# Mutating an antibody Fv against the tellurite resistance protein TerB

The target is TerB from Prevotellaceae: MEKIIQVVRLMAKTGLFFASVDGIYQERERQYINDYVSGIEQIGDITPELKGEVYGTLNRKFTLDEIISDTRNLLDGFHEMERLSILKGIRSFITKVMNADGHVHPLEHENYKLWKLAFGLQ

The starting Fv, numbered sequentially along each chain: VH: EVQLVQSGAEVKKPGSSVKVSCKASGYTSTNSFFHWVRQAPGQSLEWIGYIYSPLGYSDYNQKFKNRATLTVDNPTNTAYMELSSLRSEDTAFYYCVNVAGRGPYWGQGTLVTVSS VL: DIQLTQSPSTLSASVGDRVTITCRASESVDDDGLKALTWFQQKPGKAPKLLMYATSNLGSGVPSRFSGSGSGTEFTLTISSLQPDDFATYYCQQENFNPWSFGQGTKVEVK

Predicted structure:
Amino acid sequence: MEKIIQVVRLMAKTGLFFASVDGIYQERERQYINDYVSGIEQIGDITPELKGEVYGTLNRKFTLDEIISDTRNLLDGFHEMERLSILKGIRSFITKVMNADGHVHPLEHENYKLWKLAFGLQ
Amino acid sequence: EVQLVQSGAEVKKPGSSVKVSCKASGYTSTNSFFHWVRQAPGQSLEWIGYIYSPLGYSDYNQKFKNRATLTVDNPTNTAYMELSSLRSEDTAFYYCVNVAGRGPYWGQGTLVTVSS
Amino acid sequence: DIQLTQSPSTLSASVGDRVTITCRASESVDDDGLKALTWFQQKPGKAPKLLMYATSNLGSGVPSRFSGSGSGTEFTLTISSLQPDDFATYYCQQENFNPWSFGQGTKVEVK
Repeated sequence: MEKIIQVVRLMAKTGLFFASVDGIYQERERQYINDYVSGIEQIGDITPELKGEVYGTLNRKFTLDEIISDTRNLLDGFHEMERLSILKGIRSFITKVMNADGHVHPLEHENYKLWKLAFGLQ
Repeated sequence: EVQLVQSGAEVKKPGSSVKVSCKASGYTSTNSFFHWVRQAPGQSLEWIGYIYSPLGYSDYNQKFKNRATLTVDNPTNTAYMELSSLRSEDTAFYYCVNVAGRGPYWGQGTLVTVSS
Repeated sequence: DIQLTQSPSTLSASVGDRVTITCRASESVDDDGLKALTWFQQKPGKAPKLLMYATSNLGSGVPSRFSGSGSGTEFTLTISSLQPDDFATYYCQQENFNPWSFGQGTKVEVK
């Protein structure tokens, strides 16, 4: 339960960060939020409190630094053997969010490259 | 609109070092990347590396990793590229490239000439 | 390392001509669906200028006569009707894999 909430929060923050560049991608942000909330509702066990926390989280901007730090904190809760698999899953999610409308902004791409470097992915 | 102003041309002897500066102005950024790219006269472009200005994270082309050092002075928003153990084949225009906001933005270039 | 080879190296053209430049990579530059091939324009004595990013997107202020396409190992830049301002050298770049690399350039000259 606690790990699920941590994962849900991290993915919400990560997706919004990579979906947005200075507010230019407002439609991508809206679509991401709607798709993400719909996805977590299909899992079940999602309380109104958790849903409210996700929407509250999505109401502010995040830095790449914060995303990297939160990802490291999540990984610390998993065995070393699982960490690469989790990182590859997060990477796949990031690239799907960035590619949602076929328009990857240069700054989004730079942020993704730094995110990969921070976790030793290439 | 971001503007990048680089330090002036330099003439160096083989074996010495050079440090090129790149001052960015015209924006406030907490999320920007400074790349360094060089171009030998009449040749194509070659990527040296980048530094992420808020935290100093960097990555380098392996060719330069042991000779190039990238730094940023955040208060002045100035990036620096230092290249050591210079050789004649290091003669090139050195460009800084800033990726922030609506970038990329290119500096005017700095000619570094390495000759005996 | 991924090497980018442009063709042709030099192209003579007249105003109004359709111009196509090819960039071929020694291996796929696709990173999980991200097509991060960039095109730059450079005039003598000037820094390069962003022309296309993410294969097919125009840089800020770039006229719609420029277009880009491709995936994997083969990419093209097209100028539908060459203008006087378009005589320059063009470079492709891949940014997905370290070291990030550039093509050798294509010089577009007046015929």

All structures and binding outcomes here are computed predictions, not measurements.

Round 1. VH Phe33 packs against the target's Leu107, Glu110, Asn111 and Leu114. Should we expect VH F33Y to change binding? Result: yes, the prediction improves, and Tyr33 is carried forward. The ring keeps all four partners and gains a hydrogen bond to target Asn111, while VH Asn31 loses its own. Adding a polar group without sacrificing packing probably explains the benefit.

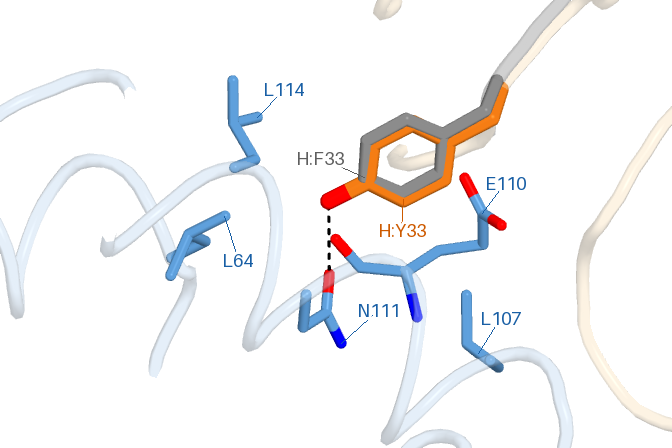
VH F33Y beside target Leu107, Glu110, Asn111 and Leu114, with the old side chain gray, the new one orange and the target blue. In every panel, a dashed line is a polar contact in that particular model; the text counts only contacts that most of the models share.

Round 2. VH Tyr33 holds that patch, and the backbone of VH Gly101 hydrogen-bonds to target His105. Is predicted binding diminished by VH Y33H + G101Y? Result: no, it is about the same, so neither is kept. His33 retains the hydrogen bond but loses target Leu107, while Tyr101 reaches target Val21, Asp22 and Ile24. The changes may offset each other.

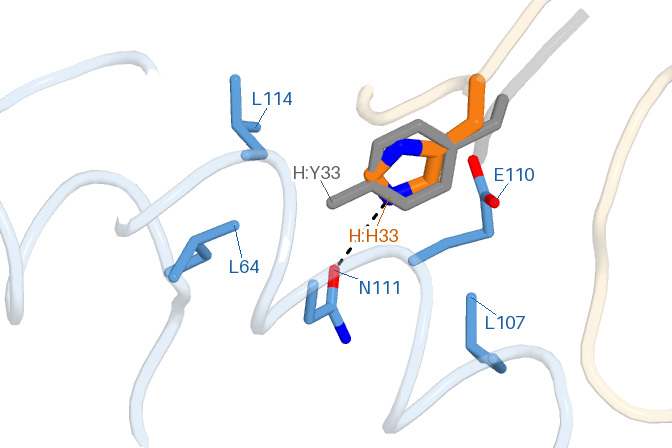
VH Y33H with target Leu107, Glu110, Asn111 and Leu114.

Round 3. VL Ala36 rests against target His109, and VL Asn96 hydrogen-bonds to it. Is VL A36M + N96T predicted to be better, worse or a tie? Result: far better, and both join Tyr33 in the best design so far. Met36 spans target Val104 and His109, while Thr96 only grazes the target. Nearby, VL Leu34 adds target Asn99, Val104 and His109. Fuller nonpolar packing is a plausible cause, but this round cannot divide the credit.

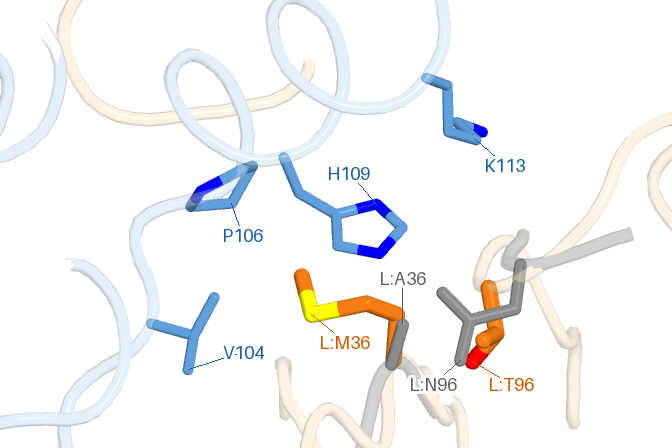
VL A36M + N96T with target Val104, Pro106, His109 and Lys113.

Round 4. VH Pro104, in CDR-H3, lies against target Pro106. Does VH P104I improve predicted binding? Result: no, it is roughly neutral, and proline stays. Isoleucine makes the same contact, suggesting that another nonpolar side chain can do this job.

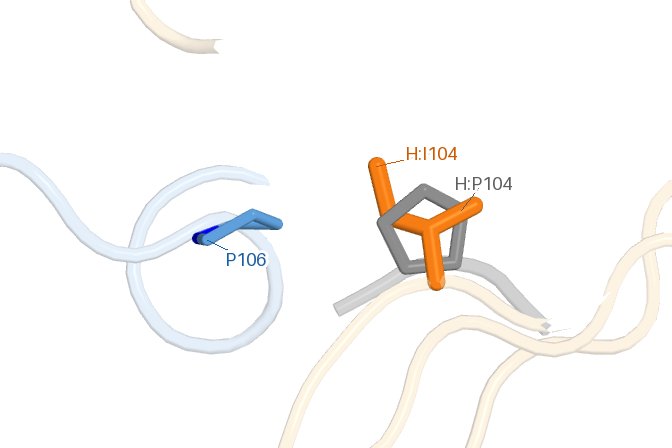
VH P104I with target Pro106.

Round 5. VL Asp31, in CDR-L1, forms salt bridges with target Arg91 and Lys116 and hydrogen-bonds to target Tyr112. VH Tyr33 sits on the patch around target Asn111. How does VH Y33L + VL D31M change predicted binding? Result: it erodes it, and the pair is dropped. Leu33 loses target Leu107 and Asn111, and Met31 trades its polar bonds for packing. Either loss could be responsible.

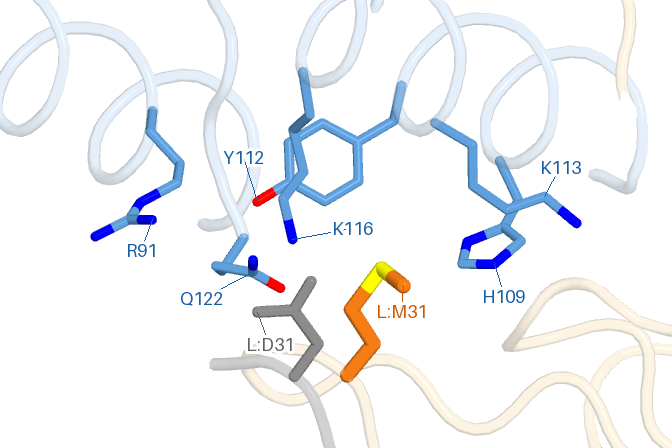
VL D31M with target Arg91, His109, Tyr112, Lys113 and Lys116.

Round 6. VH Leu55, in CDR-H2, leans on target Asp65. Is it true that VH L55T would leave predicted binding unaffected? Result: yes, essentially, and leucine stays. The shorter threonine hardly reaches the aspartate, so this contact probably contributes little.

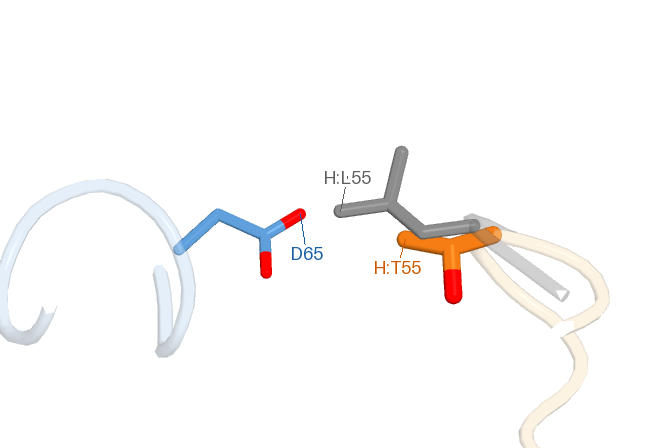
VH L55T with target Asp65.

Round 7. In the best design so far, VH Gly101 just brushes target Leu107. Should we expect VH G101P to change binding? Result: no, the prediction holds level, and glycine stays. Proline packs against target Val21 and Leu107, but VH Pro104 slips off target Pro106, perhaps cancelling the gain.

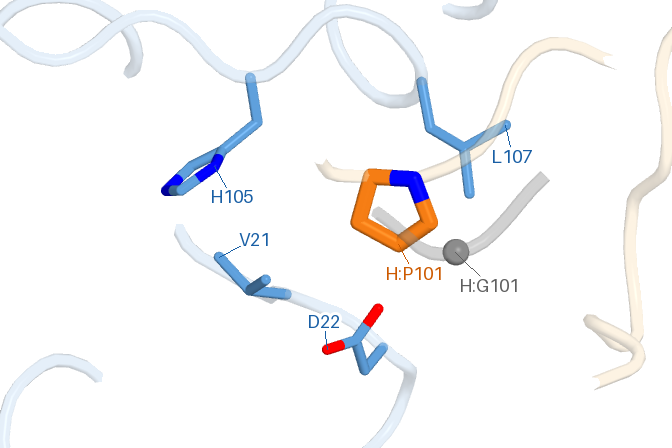
VH G101P with target Val21, Asp22, His105 and Leu107.

Round 8. VH Ala100 has only a glancing contact with target Leu107, while VL Asp31 pairs with target Arg91 and Lys116. Is predicted binding diminished by VH A100N + VL D31E? Result: yes, greatly, and both are discarded. Glu31 keeps both salt bridges, but VL Gly33 loses its backbone hydrogen bond to target Asn99. The longer acid may displace its loop, or Asn100 may fit poorly; the two are not tested separately.

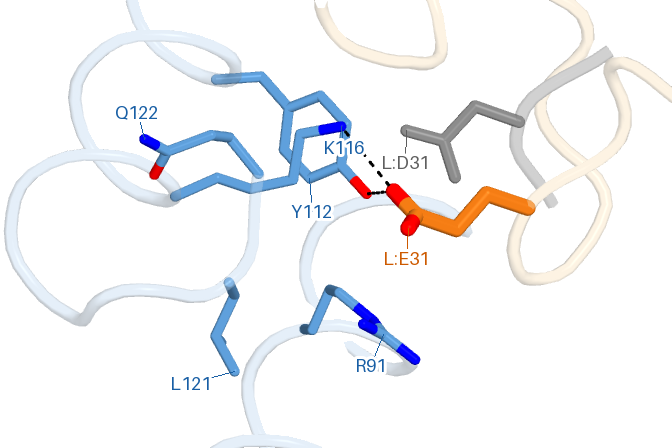
VL D31E with target Arg91, Tyr112 and Lys116.

Round 9. VH Tyr33 supplies both ring packing and a hydrogen bond to target Asn111. Is VH Y33E predicted to be better, worse or a tie? Result: far worse, so tyrosine stays. The Fv adopts a different pose, with Glu33 hydrogen-bonding to target Ser92. An acid is probably unwelcome in the original site, between two target leucines and the negatively charged Glu110.

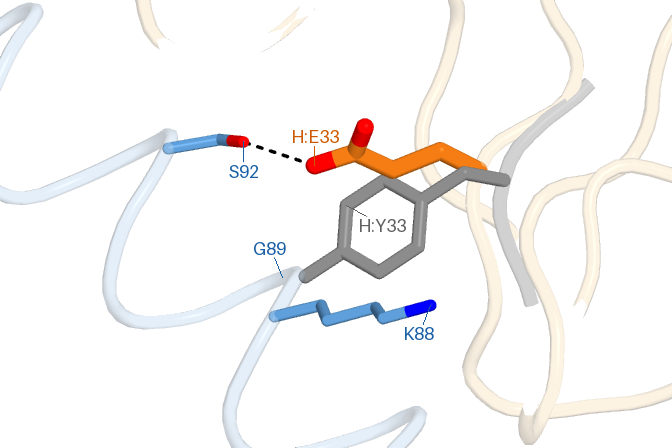
VH Y33E with target Lys88, Gly89 and Ser92, the earlier binder superimposed.

Round 10. VL Asp31 links target Arg91, Tyr112 and Lys116. Does VL D31L improve predicted binding? Result: no, it makes it worse, and aspartate stays. Leucine only skims target Lys116. Its neighbor, VL Asp32, takes over bonds to Tyr112 and Lys116 but abandons target Thr95. With no second mutation involved, this suggests that the basic patch favors an acid at position 31.

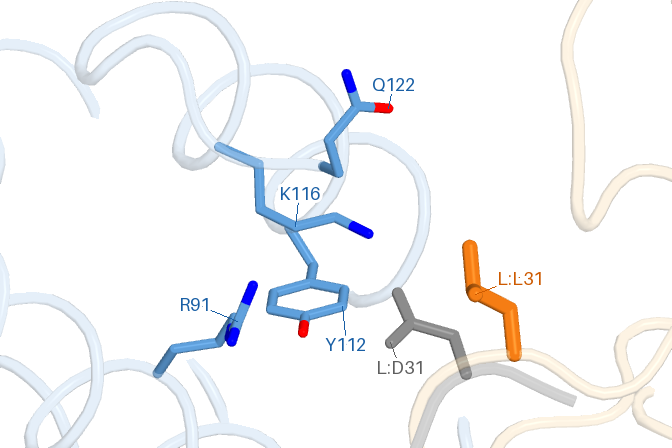
VL D31L with target Arg91, Tyr112 and Lys116.

Round 11. VH Pro104 contacts target Pro106, and VL Thr96 lightly touches target His109 and Lys113. How does VH P104V + VL T96L change predicted binding? Result: it weakens it, and neither is kept. Val104 preserves its contact and Leu96 remains marginal, but VL Gly33 and Leu34 both lose target Asn99. Since isoleucine is tolerated at VH 104, Leu96 is the likelier cause, though that is unproven.

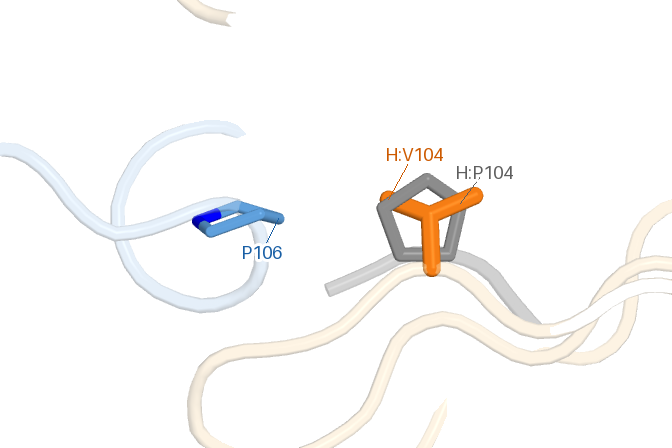
VH P104V with target Pro106.

Round 12. VL Glu95, in CDR-L3, sits near the like-charged target Glu110 and makes a backbone hydrogen bond to target Lys113. Would VL E95D leave predicted binding unaffected? Result: yes, essentially, and glutamate stays. Aspartate keeps both the bond and the close approach of charges, so shortening the side chain seems to change little.

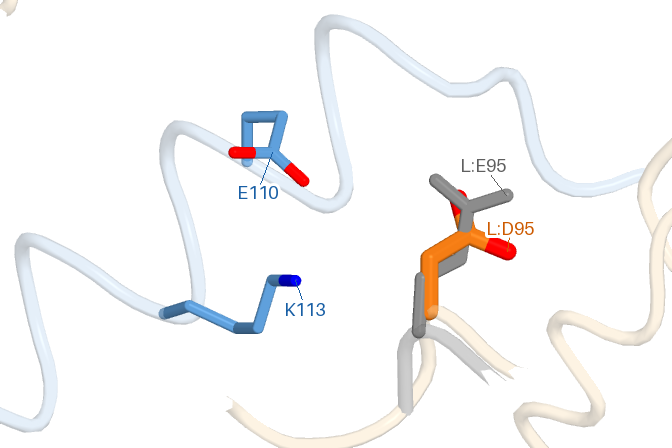
VL E95D with target Glu110 and Lys113.

Round 13. VH Tyr52, in CDR-H2, packs against target Leu114. Should we expect VH Y52L to change binding? Result: yes, the prediction worsens, so tyrosine stays. Leucine scarcely reaches Leu114, and across the interface VL Asp31 loses target Arg91 and Tyr112. The larger ring may help seat the whole Fv.

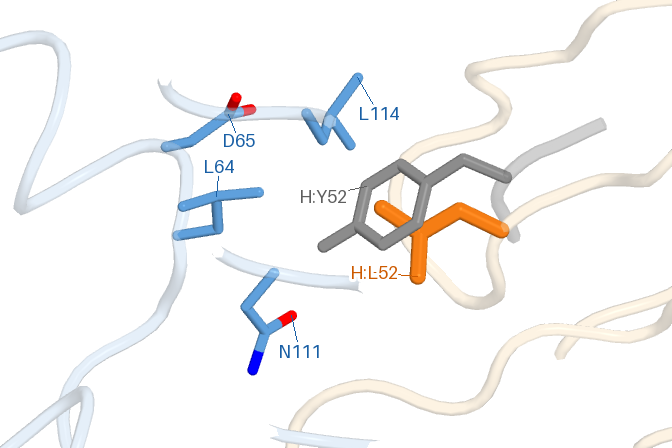
VH Y52L with target Leu64, Asp65, Asn111 and Leu114.

Round 14. VH Arg102 has no consistent target contact, and VL Thr96 sits just within reach of target His109 and Lys113. Is predicted binding diminished by VH R102I + VL T96L? Result: yes, sharply, and both are dropped. Neither new residue gains a contact. As in round 11, VL Gly33 loses its bond to target Asn99, which casts suspicion on the shared Leu96. The contacts do not explain why this drop is larger.

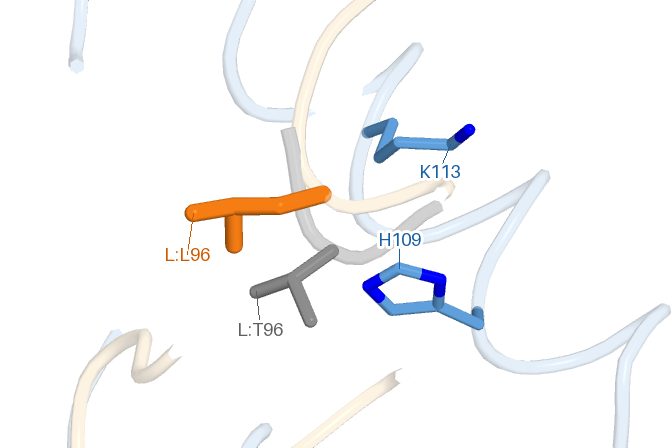
VL T96L with target His109 and Lys113.

Round 15. VL T96N replaces that lightly touching threonine with the original asparagine, leaving VL Met36 in place. Is it predicted to be better, worse or a tie? Result: worse, so threonine stays. Asn96 does not recover its hydrogen bond to target His109. VL Leu34 also loses His109, and VL Asn98 stops packing on target Lys113. Thr96 therefore earns some credit for round 3, perhaps by letting nearby residues settle.

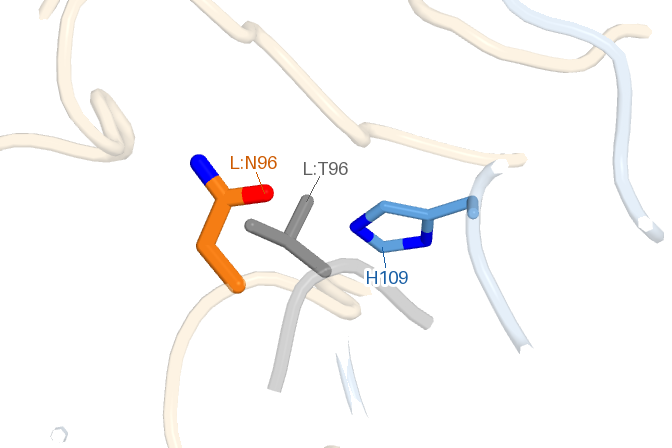
VL T96N with target His109.

Round 16. VH Gly101 offers target Leu107 only a faint contact. Does VH G101R improve predicted binding? Result: no, it is roughly neutral, and glycine stays. Arginine packs against target Asp22, and its backbone hydrogen-bonds to target His105. As with proline here, VH Pro104 loses target Pro106, so one contact may simply replace another.

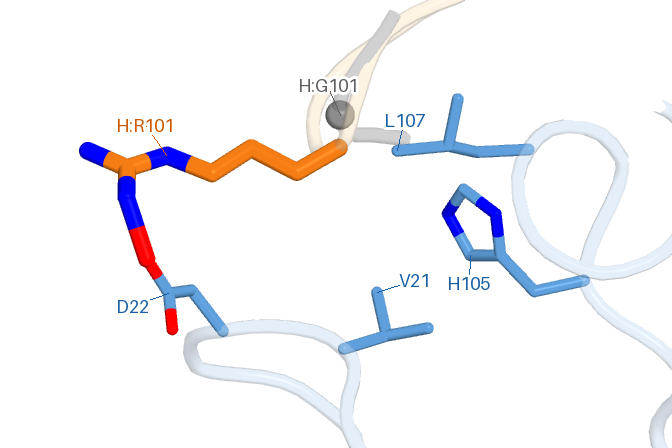
VH G101R with target Val21, Asp22, His105 and Leu107.

The best design overall comes from round 3 and carries VH F33Y + VL A36M + VL N96T. It is predicted to bind far better than the starting Fv, with moderate confidence in the modelled interface.

Its sequence is: VH: EVQLVQSGAEVKKPGSSVKVSCKASGYTSTNSYFHWVRQAPGQSLEWIGYIYSPLGYSDYNQKFKNRATLTVDNPTNTAYMELSSLRSEDTAFYYCVNVAGRGPYWGQGTLVTVSS VL: DIQLTQSPSTLSASVGDRVTITCRASESVDDDGLKMLTWFQQKPGKAPKLLMYATSNLGSGVPSRFSGSGSGTEFTLTISSLQPDDFATYYCQQETFNPWSFGQGTKVEVK

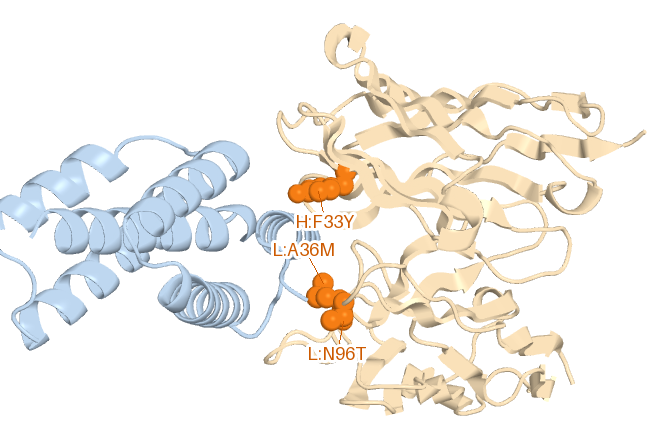
The final complex, with the target pale blue, the binder pale orange and the mutated side chains as orange spheres.

What does TerB want from a binder? On the VH side, the predictions favor aromatic rings: Tyr33 covering target Leu107, Glu110 and Leu114 while hydrogen-bonding to Asn111, and Tyr52 also meeting Leu114.

On the VL side, they favor Asp31 facing target Arg91, Tyr112 and Lys116. The best design also has nonpolar Leu34 and Met36 over target Val104 and His109, although Met36 is never tested alone. Compact Thr96 is preferred to asparagine despite touching very little. The backbone bond from VL Gly33 to target Asn99 looks worth preserving, since several weaker predictions lack it.

The substitutions tried at VH 55, 101 and 104 and at VL 95 bring no predicted gain. The predictions argue against an acid at VH 33, leucine at VH 52, a nonpolar residue at VL 31 and, less certainly, leucine at VL 96.